# Nanobody design against a Pseudomonas DUF6124 family protein

Target, a DUF6124 family protein from an unclassified Pseudomonas: MKTQVNDDLPTSVFNVRPDLSSEEALVNASELLASASAMANEQAFSSSGSQRLQTFGLAQLIESAHLLVNKKRGQI

Starting nanobody, numbered sequentially rather than by an antibody scheme: QVQLVESGGGSVQPGGSLRLSCVVSGYTSSDYIVGWFRQVPGKGLEWVSGIDTDDDDTYYADSVKGRFTISQDNAKNTVYLQMNSLKPEDTAMYYCAAMDVESPTGFTFSYWGKGTQVTVSS

Predicted complex (target, then binder):
Amino acid sequence: MKTQVNDDLPTSVFNVRPDLSSEEALVNASELLASASAMANEQAFSSSGSQRLQTFGLAQLIESAHLLVNKKRGQI
Amino acid sequence: QVQLVESGGGSVQPGGSLRLSCVVSGYTSSDYIVGWFRQVPGKGLEWVSGIDTDDDDTYYADSVKGRFTISQDNAKNTVYLQMNSLKPEDTAMYYCAAMDVESPTGFTFSYWGKGTQVTVSS
Repeated sequence: MKTQVNDDLPTSVFNVRPDLSSEEALVNASELLASASAMANEQAFSSSGSQRLQTFGLAQLIESAHLLVNKKRGQI
Repeated sequence: QVQLVESGGGSVQPGGSLRLSCVVSGYTSSDYIVGWFRQVPGKGLEWVSGIDTDDDDTYYADSVKGRFTISQDNAKNTVYLQMNSLKPEDTAMYYCAAMDVESPTGFTFSYWGKGTQVTVSS
């Protein structure tokens, strides 16, 4: 019986398969970022004060990542 | 056309202070969120602090609370970031950015300055 539990984690515990192609990874990342962006915009719409300002920054970070992922997709 | 110009960056030793300025010109509306993002080379962008120019509501990242203070002088169309008790991990390019809260394109910062470098090292 193996005593080291972490040796098995990379292939069975993570949400990212080791055989995932770069194109598949970027498509999935773009879709996740679009979903996160929609959630952030909804939260910003319904919040106020410092929390709303925090959410504006979050929304910007998500959109920036989304643009970068889509730029890379266009390259491949 | 909205333009943002940062100034006040430089090199300081740990524990030092700097004040960044962001002069905003070309306003077509009076309700903007203005603030500061920073980027450490090789790291991601961080939302540091922001101010609502209409009501003075403010935001601070946990990493800068108690050390940084954002403020504005509407007569000069300027937003300030007072940075005290600076640490080596505050070393970054600091970008002023603005978002028009009435923009139809969602809640994103459409206007960016070119950045001002802050370096904190012995």

Every structure and binding outcome described here is computed rather than measured.

## D52M+T58W+T108N+F109S

Should D52M+T58W+T108N+F109S be made, recognition of the target is predicted to deteriorate sharply. In the starting design, which stays the baseline, binder Asp52 in CDR2 forms a salt bridge with target Arg52, and Phe109 in CDR3 rests against target Phe56 and Gln60. Methionine lacks the charge and serine the ring, but the variant has no reliable pose to show which edit matters.

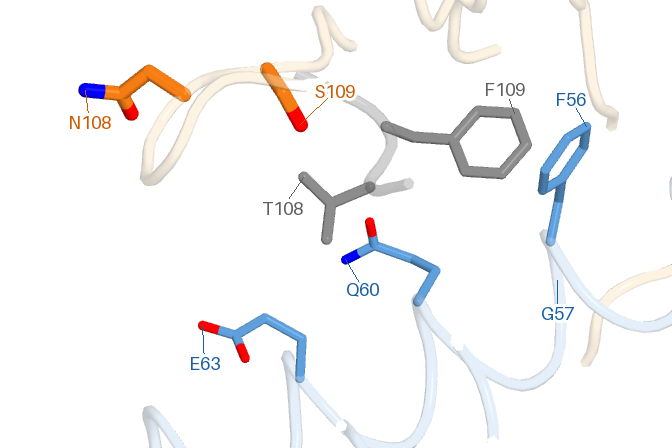
F109S and T108N overlaid on the baseline pose near target Phe56, Gln60 and Glu63, with old side chains gray, new ones orange and target residues blue. Throughout, dashed lines are the polar contacts of just the one model drawn; only those that persist from model to model count as bonds in the text.

## I33L+F109H

The predicted call on I33L+F109H is much reduced binding. Binder Ile33 in CDR1 sits against target Leu53 and Phe56. Leucine branches differently, and histidine puts a more polar ring at 109, so either might upset this hydrophobic fit. The variant cannot be placed with confidence.

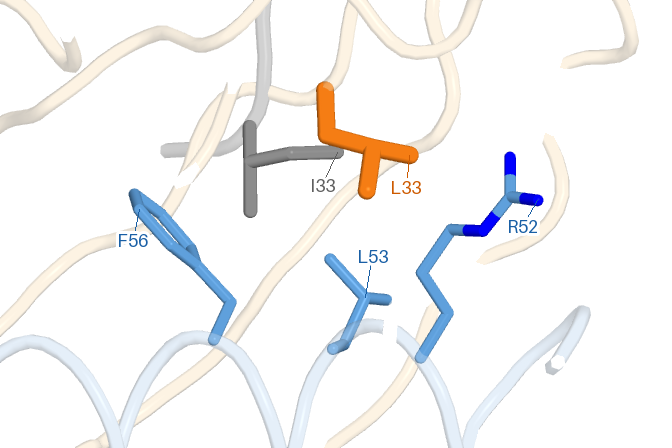
I33L beside target Arg52, Leu53 and Phe56.

## P104R+F107R

Per the model, P104R+F107R probably boosts affinity, and it becomes the baseline. Both edits lie in CDR3. Binder Phe107 lies across target Asn41, Ala44, Phe45 and Phe56, whereas Arg107 keeps only Phe45. Neither proline nor arginine at 104 holds a steady contact, so the contacts do not explain the gain.

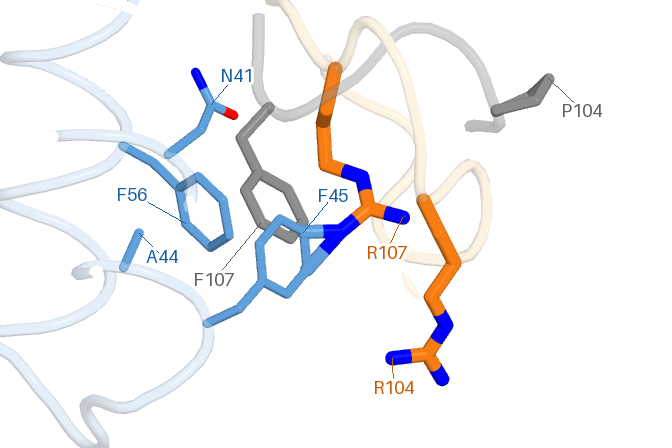
F107R and P104R near target Asn41, Ala44, Phe45 and Phe56.

## I33Q+V101R+R107M+T108R

I33Q+V101R+R107M+T108R is predicted to weaken binding greatly and is dropped. Glutamine brings a polar amide to the binder position facing target Leu53 and Phe56. Binder Val101 grazes target Arg52, so an arginine there might be repelled. Both explanations are tentative, since no dependable pose emerges.

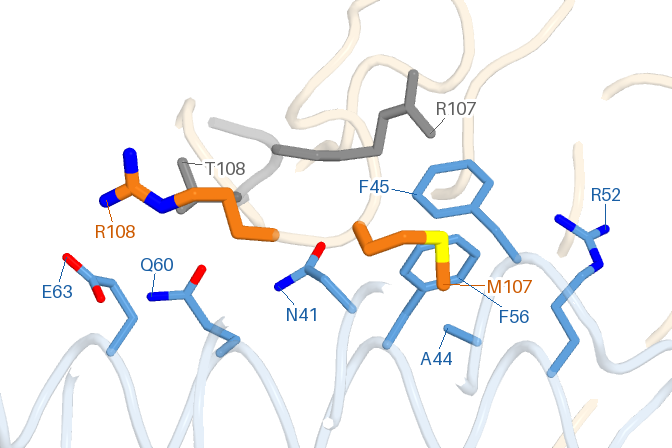
R107M and T108R overlaid on the baseline pose near target Asn41, Phe45, Phe56 and Glu63.

## T58I+M99K+S103F+T108E

With T58I+M99K+S103F+T108E, recognition is expected to improve, and all four edits join the baseline. Binder Lys99 keeps methionine's contact with target Phe56 and adds Phe45, plausibly through its long hydrocarbon stem. Phe103 only brushes target Phe45, while binder Val101 now meets Phe56, Arg104 meets Phe45, and Arg107 moves from Phe45 to Ser37.

The gain may come from this wider coverage of the target's aromatic rings. It comes even though binder Ile58 lacks threonine's backbone hydrogen bond to target Ser50 in this model, and Glu108 sits near the like charge of target Glu63.

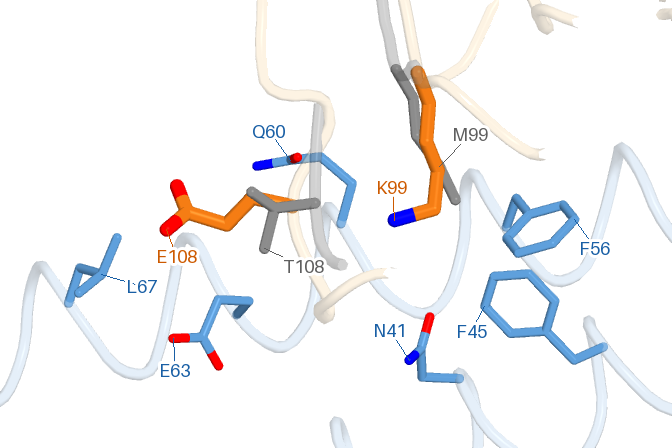
M99K and T108E near target Phe45, Phe56, Gln60 and Glu63.

## V101F+G106R

For V101F+G106R, the predicted call is enhanced binding, and the pair is carried forward. Binder Phe101 reaches both target Phe45 and Phe56, where valine meets only Phe56. Arg106 gives up glycine's backbone hydrogen bond to target Asn41, but the backbone of binder Arg104 takes over. The added aromatic packing is a plausible cause, though neither edit is tested alone.

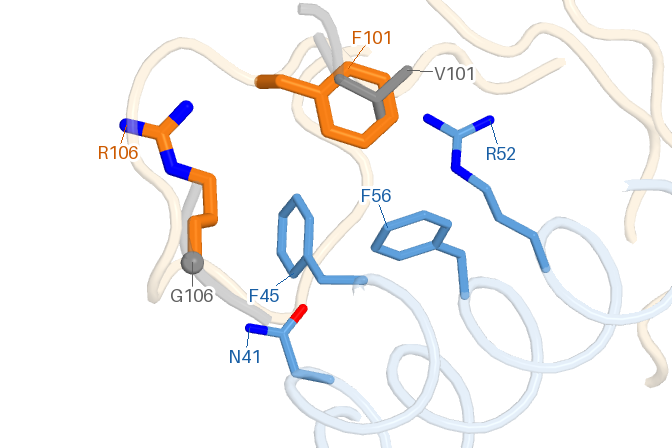
V101F and G106R near target Asn41, Phe45, Arg52 and Phe56.

## I33L+F101W+E108Q+F109T

Per the model, I33L+F101W+E108Q+F109T probably lowers affinity a great deal. Binder Trp101 makes broad contact, including a hydrogen bond to target Asn41, but Thr109 loses phenylalanine's hold on target Gln60 and the nanobody shifts. Binder Asp52 parts from target Arg52, and framework Trp47 loses its hydrogen bond to the backbone of target Leu53. The new contacts apparently cannot make up for these losses.

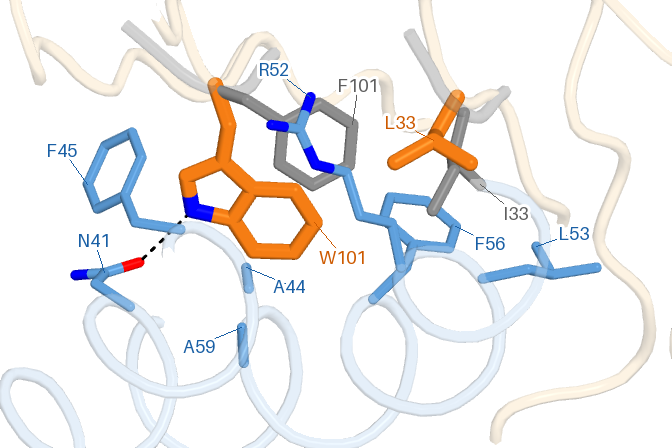
F101W and I33L near target Asn41, Phe45, Leu53 and Phe56, with the old binder overlaid on the new pose.

## D52Q+R104F

D52Q+R104F is expected to weaken binding severely. Binder Gln52 reduces the salt bridge with target Arg52 to a hydrogen bond. In the baseline, Arg104 pairs with target Glu42, leans on Phe45 and bonds to Asn41, whereas Phe104 has no lasting contact. Binder Arg107 also loses its packing on target Ser37 and its salt bridge with Glu63. Lost charge pairing is a likely cost.

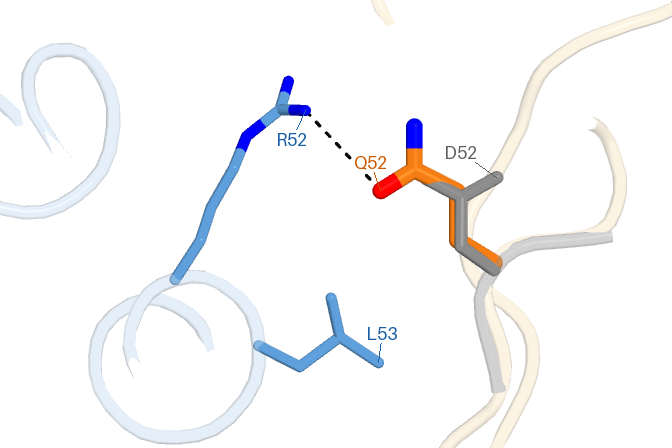
D52Q beside target Arg52 and Leu53.

## I33A+R106K

Should I33A+R106K be made, recognition is predicted to fall steeply, with no trustworthy pose. Lysine preserves the charge at binder position 106, which only skims target Asn41. Alanine removes most of the side chain that meets target Leu53 and Phe56, making I33A the likelier culprit.

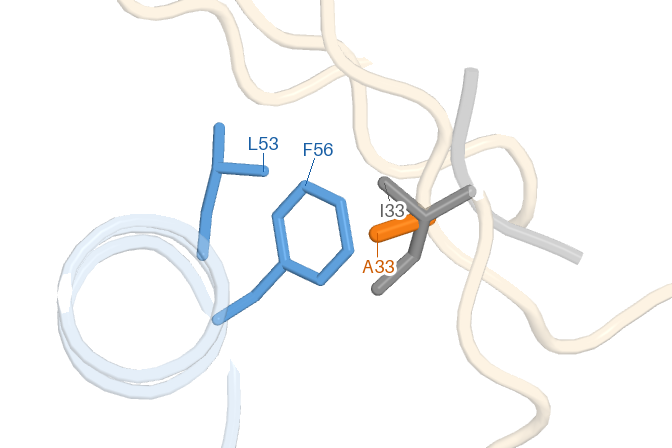
I33A beside target Leu53 and Phe56.

## F101Y+T105I

The predicted call on F101Y+T105I is reduced binding, so the baseline stands. Binder Tyr101 retains target Phe45 and Phe56 and adds a hydrogen bond to Arg52, which also gains salt bridges from binder Asp55 and Asp57. Position 105 stays at the fringe of target Asn41. These contacts look favorable and leave the decline unexplained.

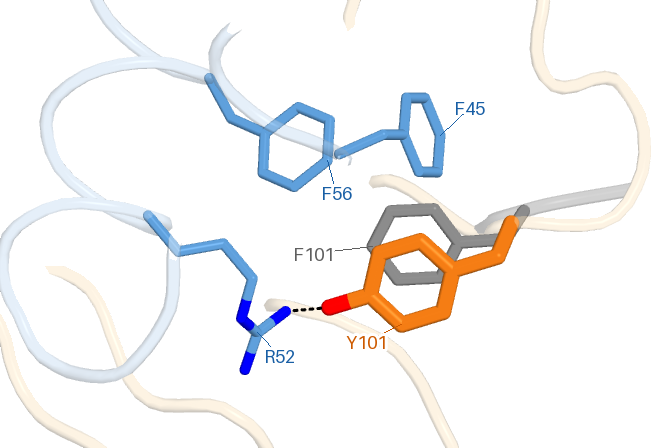
F101Y beside target Phe45, Arg52 and Phe56.

## F101P+R104P+E108T+S110D

Per the model, F101P+R104P+E108T+S110D probably lowers affinity substantially. Binder Pro101 loses target Phe56 and scarcely reaches Phe45. Pro104 keeps the backbone bond to target Asn41 and the Phe45 contact, but cannot pair with Glu42. Thr108 removes the like charge beside target Glu63, and Asp110 makes no steady contact. The missing ring and salt bridge seem to outweigh any relief at 108.

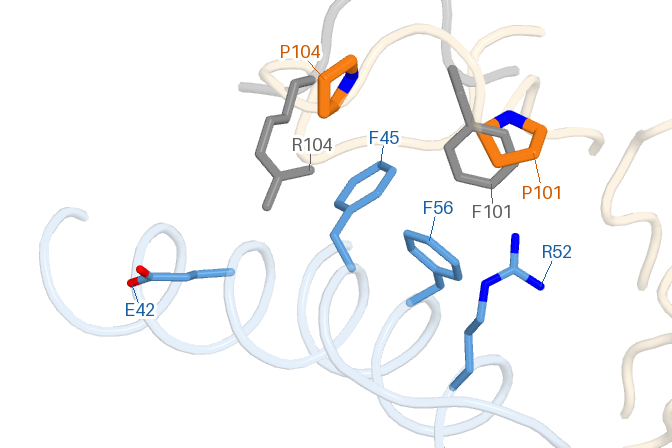
R104P and F101P near target Glu42, Phe45, Arg52 and Phe56.

## R104D+E108V

R104D+E108V is predicted to weaken binding markedly. Binder Asp104 loses arginine's contacts with target Asn41, Glu42 and Phe45, perhaps because Glu42 repels it. Val108 still touches target Glu63, but binder Arg107 lets go of Glu63 and loses its packing on Ser37. This echoes the variant with Phe104 and suggests that Arg104 helps position the loop.

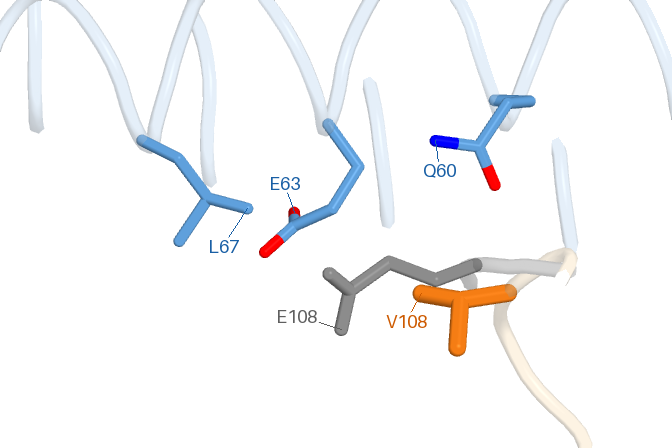
E108V beside target Gln60, Glu63 and Leu67.

## Y59F+F109W

With Y59F+F109W, recognition is expected to deteriorate badly. Binder Tyr59 in CDR2 lies against target Leu53 and Gln54, and Phe109 against Gln60. Both positions stay aromatic, yet the pose becomes uncertain. Either the lost hydroxyl or the larger ring could be responsible.

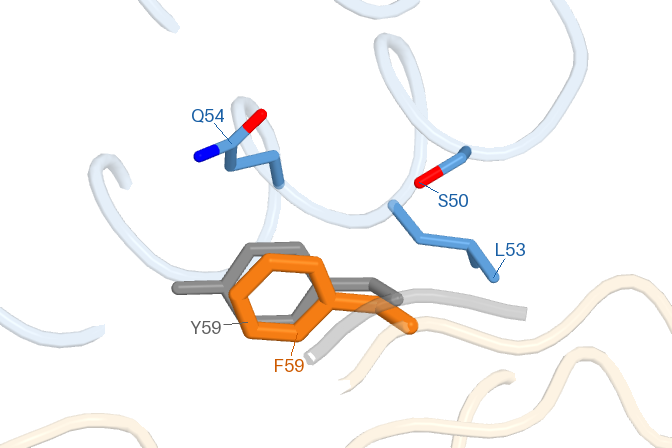
Y59F beside target Ser50, Leu53 and Gln54.

## R104D+R107S

For R104D+R107S, the predicted call is greatly reduced binding. Binder Asp104 again finds no stable partner. The baseline's Arg107 runs along target Ser37, Ala38 and Asn41, with a hydrogen bond to Ser37 and a salt bridge to Glu63. The short Ser107 keeps only Asn41, so both target glutamates lose their arginine partners.

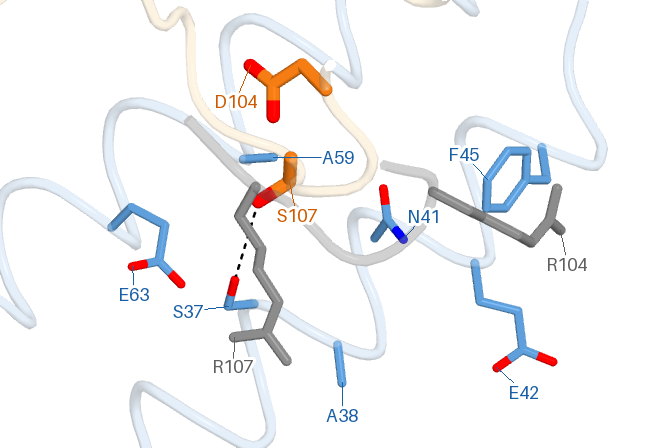
R107S and R104D near target Ser37, Asn41, Glu42 and Glu63.

## G50N+D52G

Per the model, G50N+D52G probably lowers affinity drastically. Binder Gly50 lies just within reach of target Leu53, where asparagine may crowd the interface. Glycine at 52 cannot form the salt bridge to target Arg52. Without a credible pose, the two effects remain conjecture.

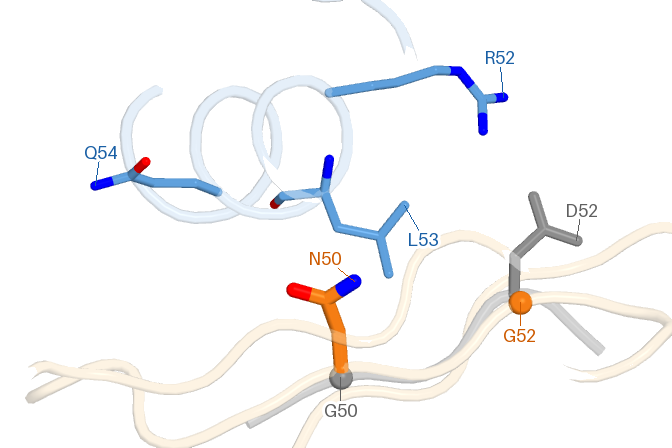
D52G and G50N overlaid on the baseline pose near target Arg52, Leu53 and Gln54.

## F101Y+F109R

F101Y+F109R is predicted to weaken binding heavily. Binder Arg109 loses the grip on target Gln60 and the pose shifts, taking Tyr101 off target Phe56 and toward Asn41 and Ala44. Binder Trp47 and Ile58 lose the baseline's hydrogen bonds to target Leu53 and Ser50, respectively. Tyr101 causes no such shift alongside T105I, which points to F109R.

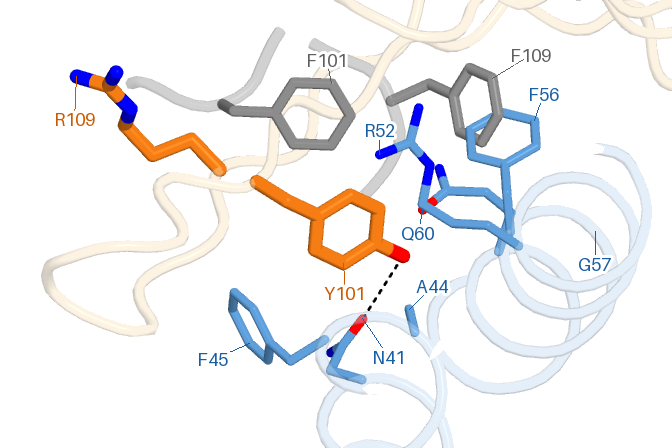
F101Y and F109R near target Asn41, Phe45, Phe56 and Gln60.

## R104S+R107A

Should R104S+R107A be made, recognition is predicted to decline. Binder Ser104 has no steady contact, and both arginine salt bridges disappear. Ala107 settles against target Asn41 and Phe56, with a backbone hydrogen bond to Asn41. That contact, or the absence of an acid at 104, may explain why the drop is milder than with R104D+R107S.

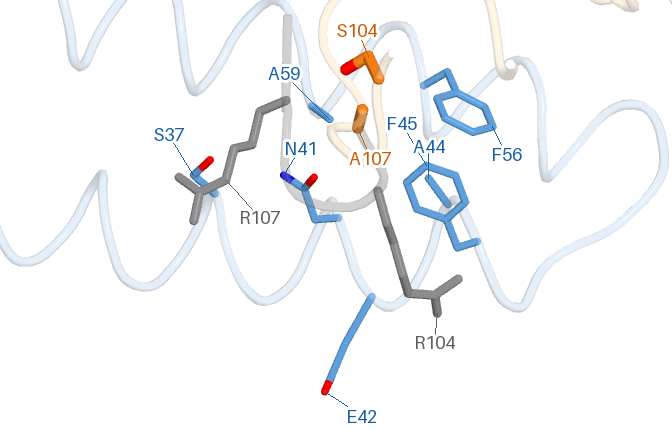
R107A and R104S near target Ser37, Asn41, Glu42 and Phe56.

## I58K+F109Y

The predicted call on I58K+F109Y is far weaker binding, and the baseline is kept. Binder Ile58 bonds to target Ser50 through its backbone, which lysine could in principle preserve. Tyrosine adds a hydroxyl to the ring beside target Gln60 and may not fit, but the model offers no firm pose to confirm this.

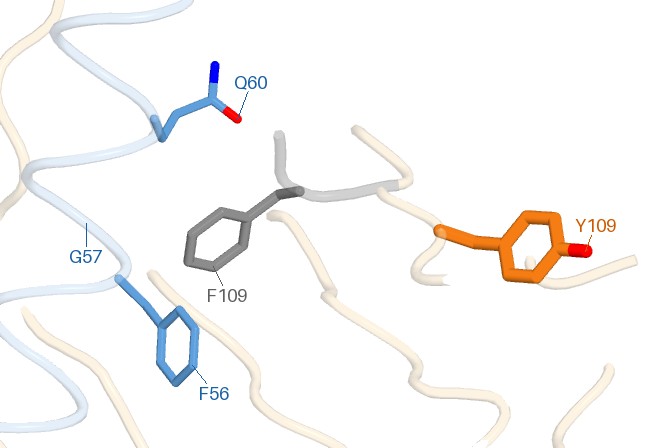
F109Y overlaid on the baseline pose near target Phe56, Gly57 and Gln60.

## The resulting design

The best design carries T58I+M99K+V101F+S103F+P104R+G106R+F107R+T108E. It has a confidently modelled interface and is predicted to bind far better than the start.

Its sequence is: QVQLVESGGGSVQPGGSLRLSCVVSGYTSSDYIVGWFRQVPGKGLEWVSGIDTDDDDIYYADSVKGRFTISQDNAKNTVYLQMNSLKPEDTAMYYCAAKDFEFRTRREFSYWGKGTQVTVSS

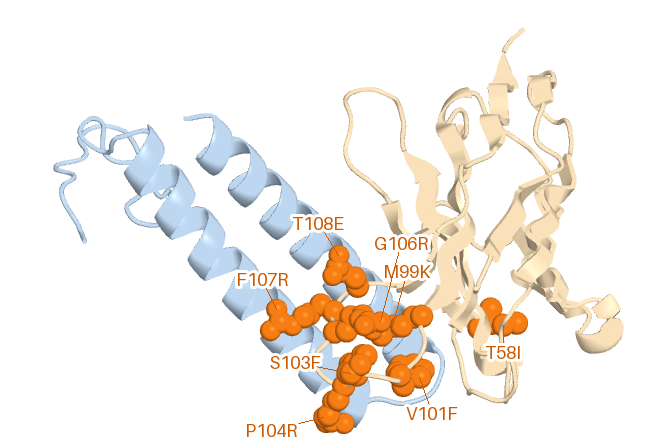
The final complex, with the target pale blue, the binder pale orange and side chains that differ from the start as orange spheres.

## What the target wants from a binder

The predictions favor hydrophobic cover for target Phe45, Leu53 and Phe56, supplied by binder Ile33, Tyr59, Phe101 and the stem of Lys99. The nanobody's framework extends this surface along the target helix, with Trp47 at Gln54 and Gly57, and Phe37, Leu45 and Trp112 around Gln60 and Leu61.

They also favor complementary charges: binder Asp52 opposite target Arg52, and long, positive Arg104 and Arg107 opposite target Glu42 and Glu63. Binder Glu108 is tolerated despite its like-charged neighbor.

Phenylalanine is favored at binder position 109, against target Gln60, since every variant that replaces it is predicted to bind far worse, even with another aromatic ring. The same holds for replacing Ile33 or Asp52. The predictions also argue against an acid at 104, short side chains at 104 and 107, and trading the established pose for extra contacts at 101. All edits are made in combination, so these preferences are inferred from recurring patterns.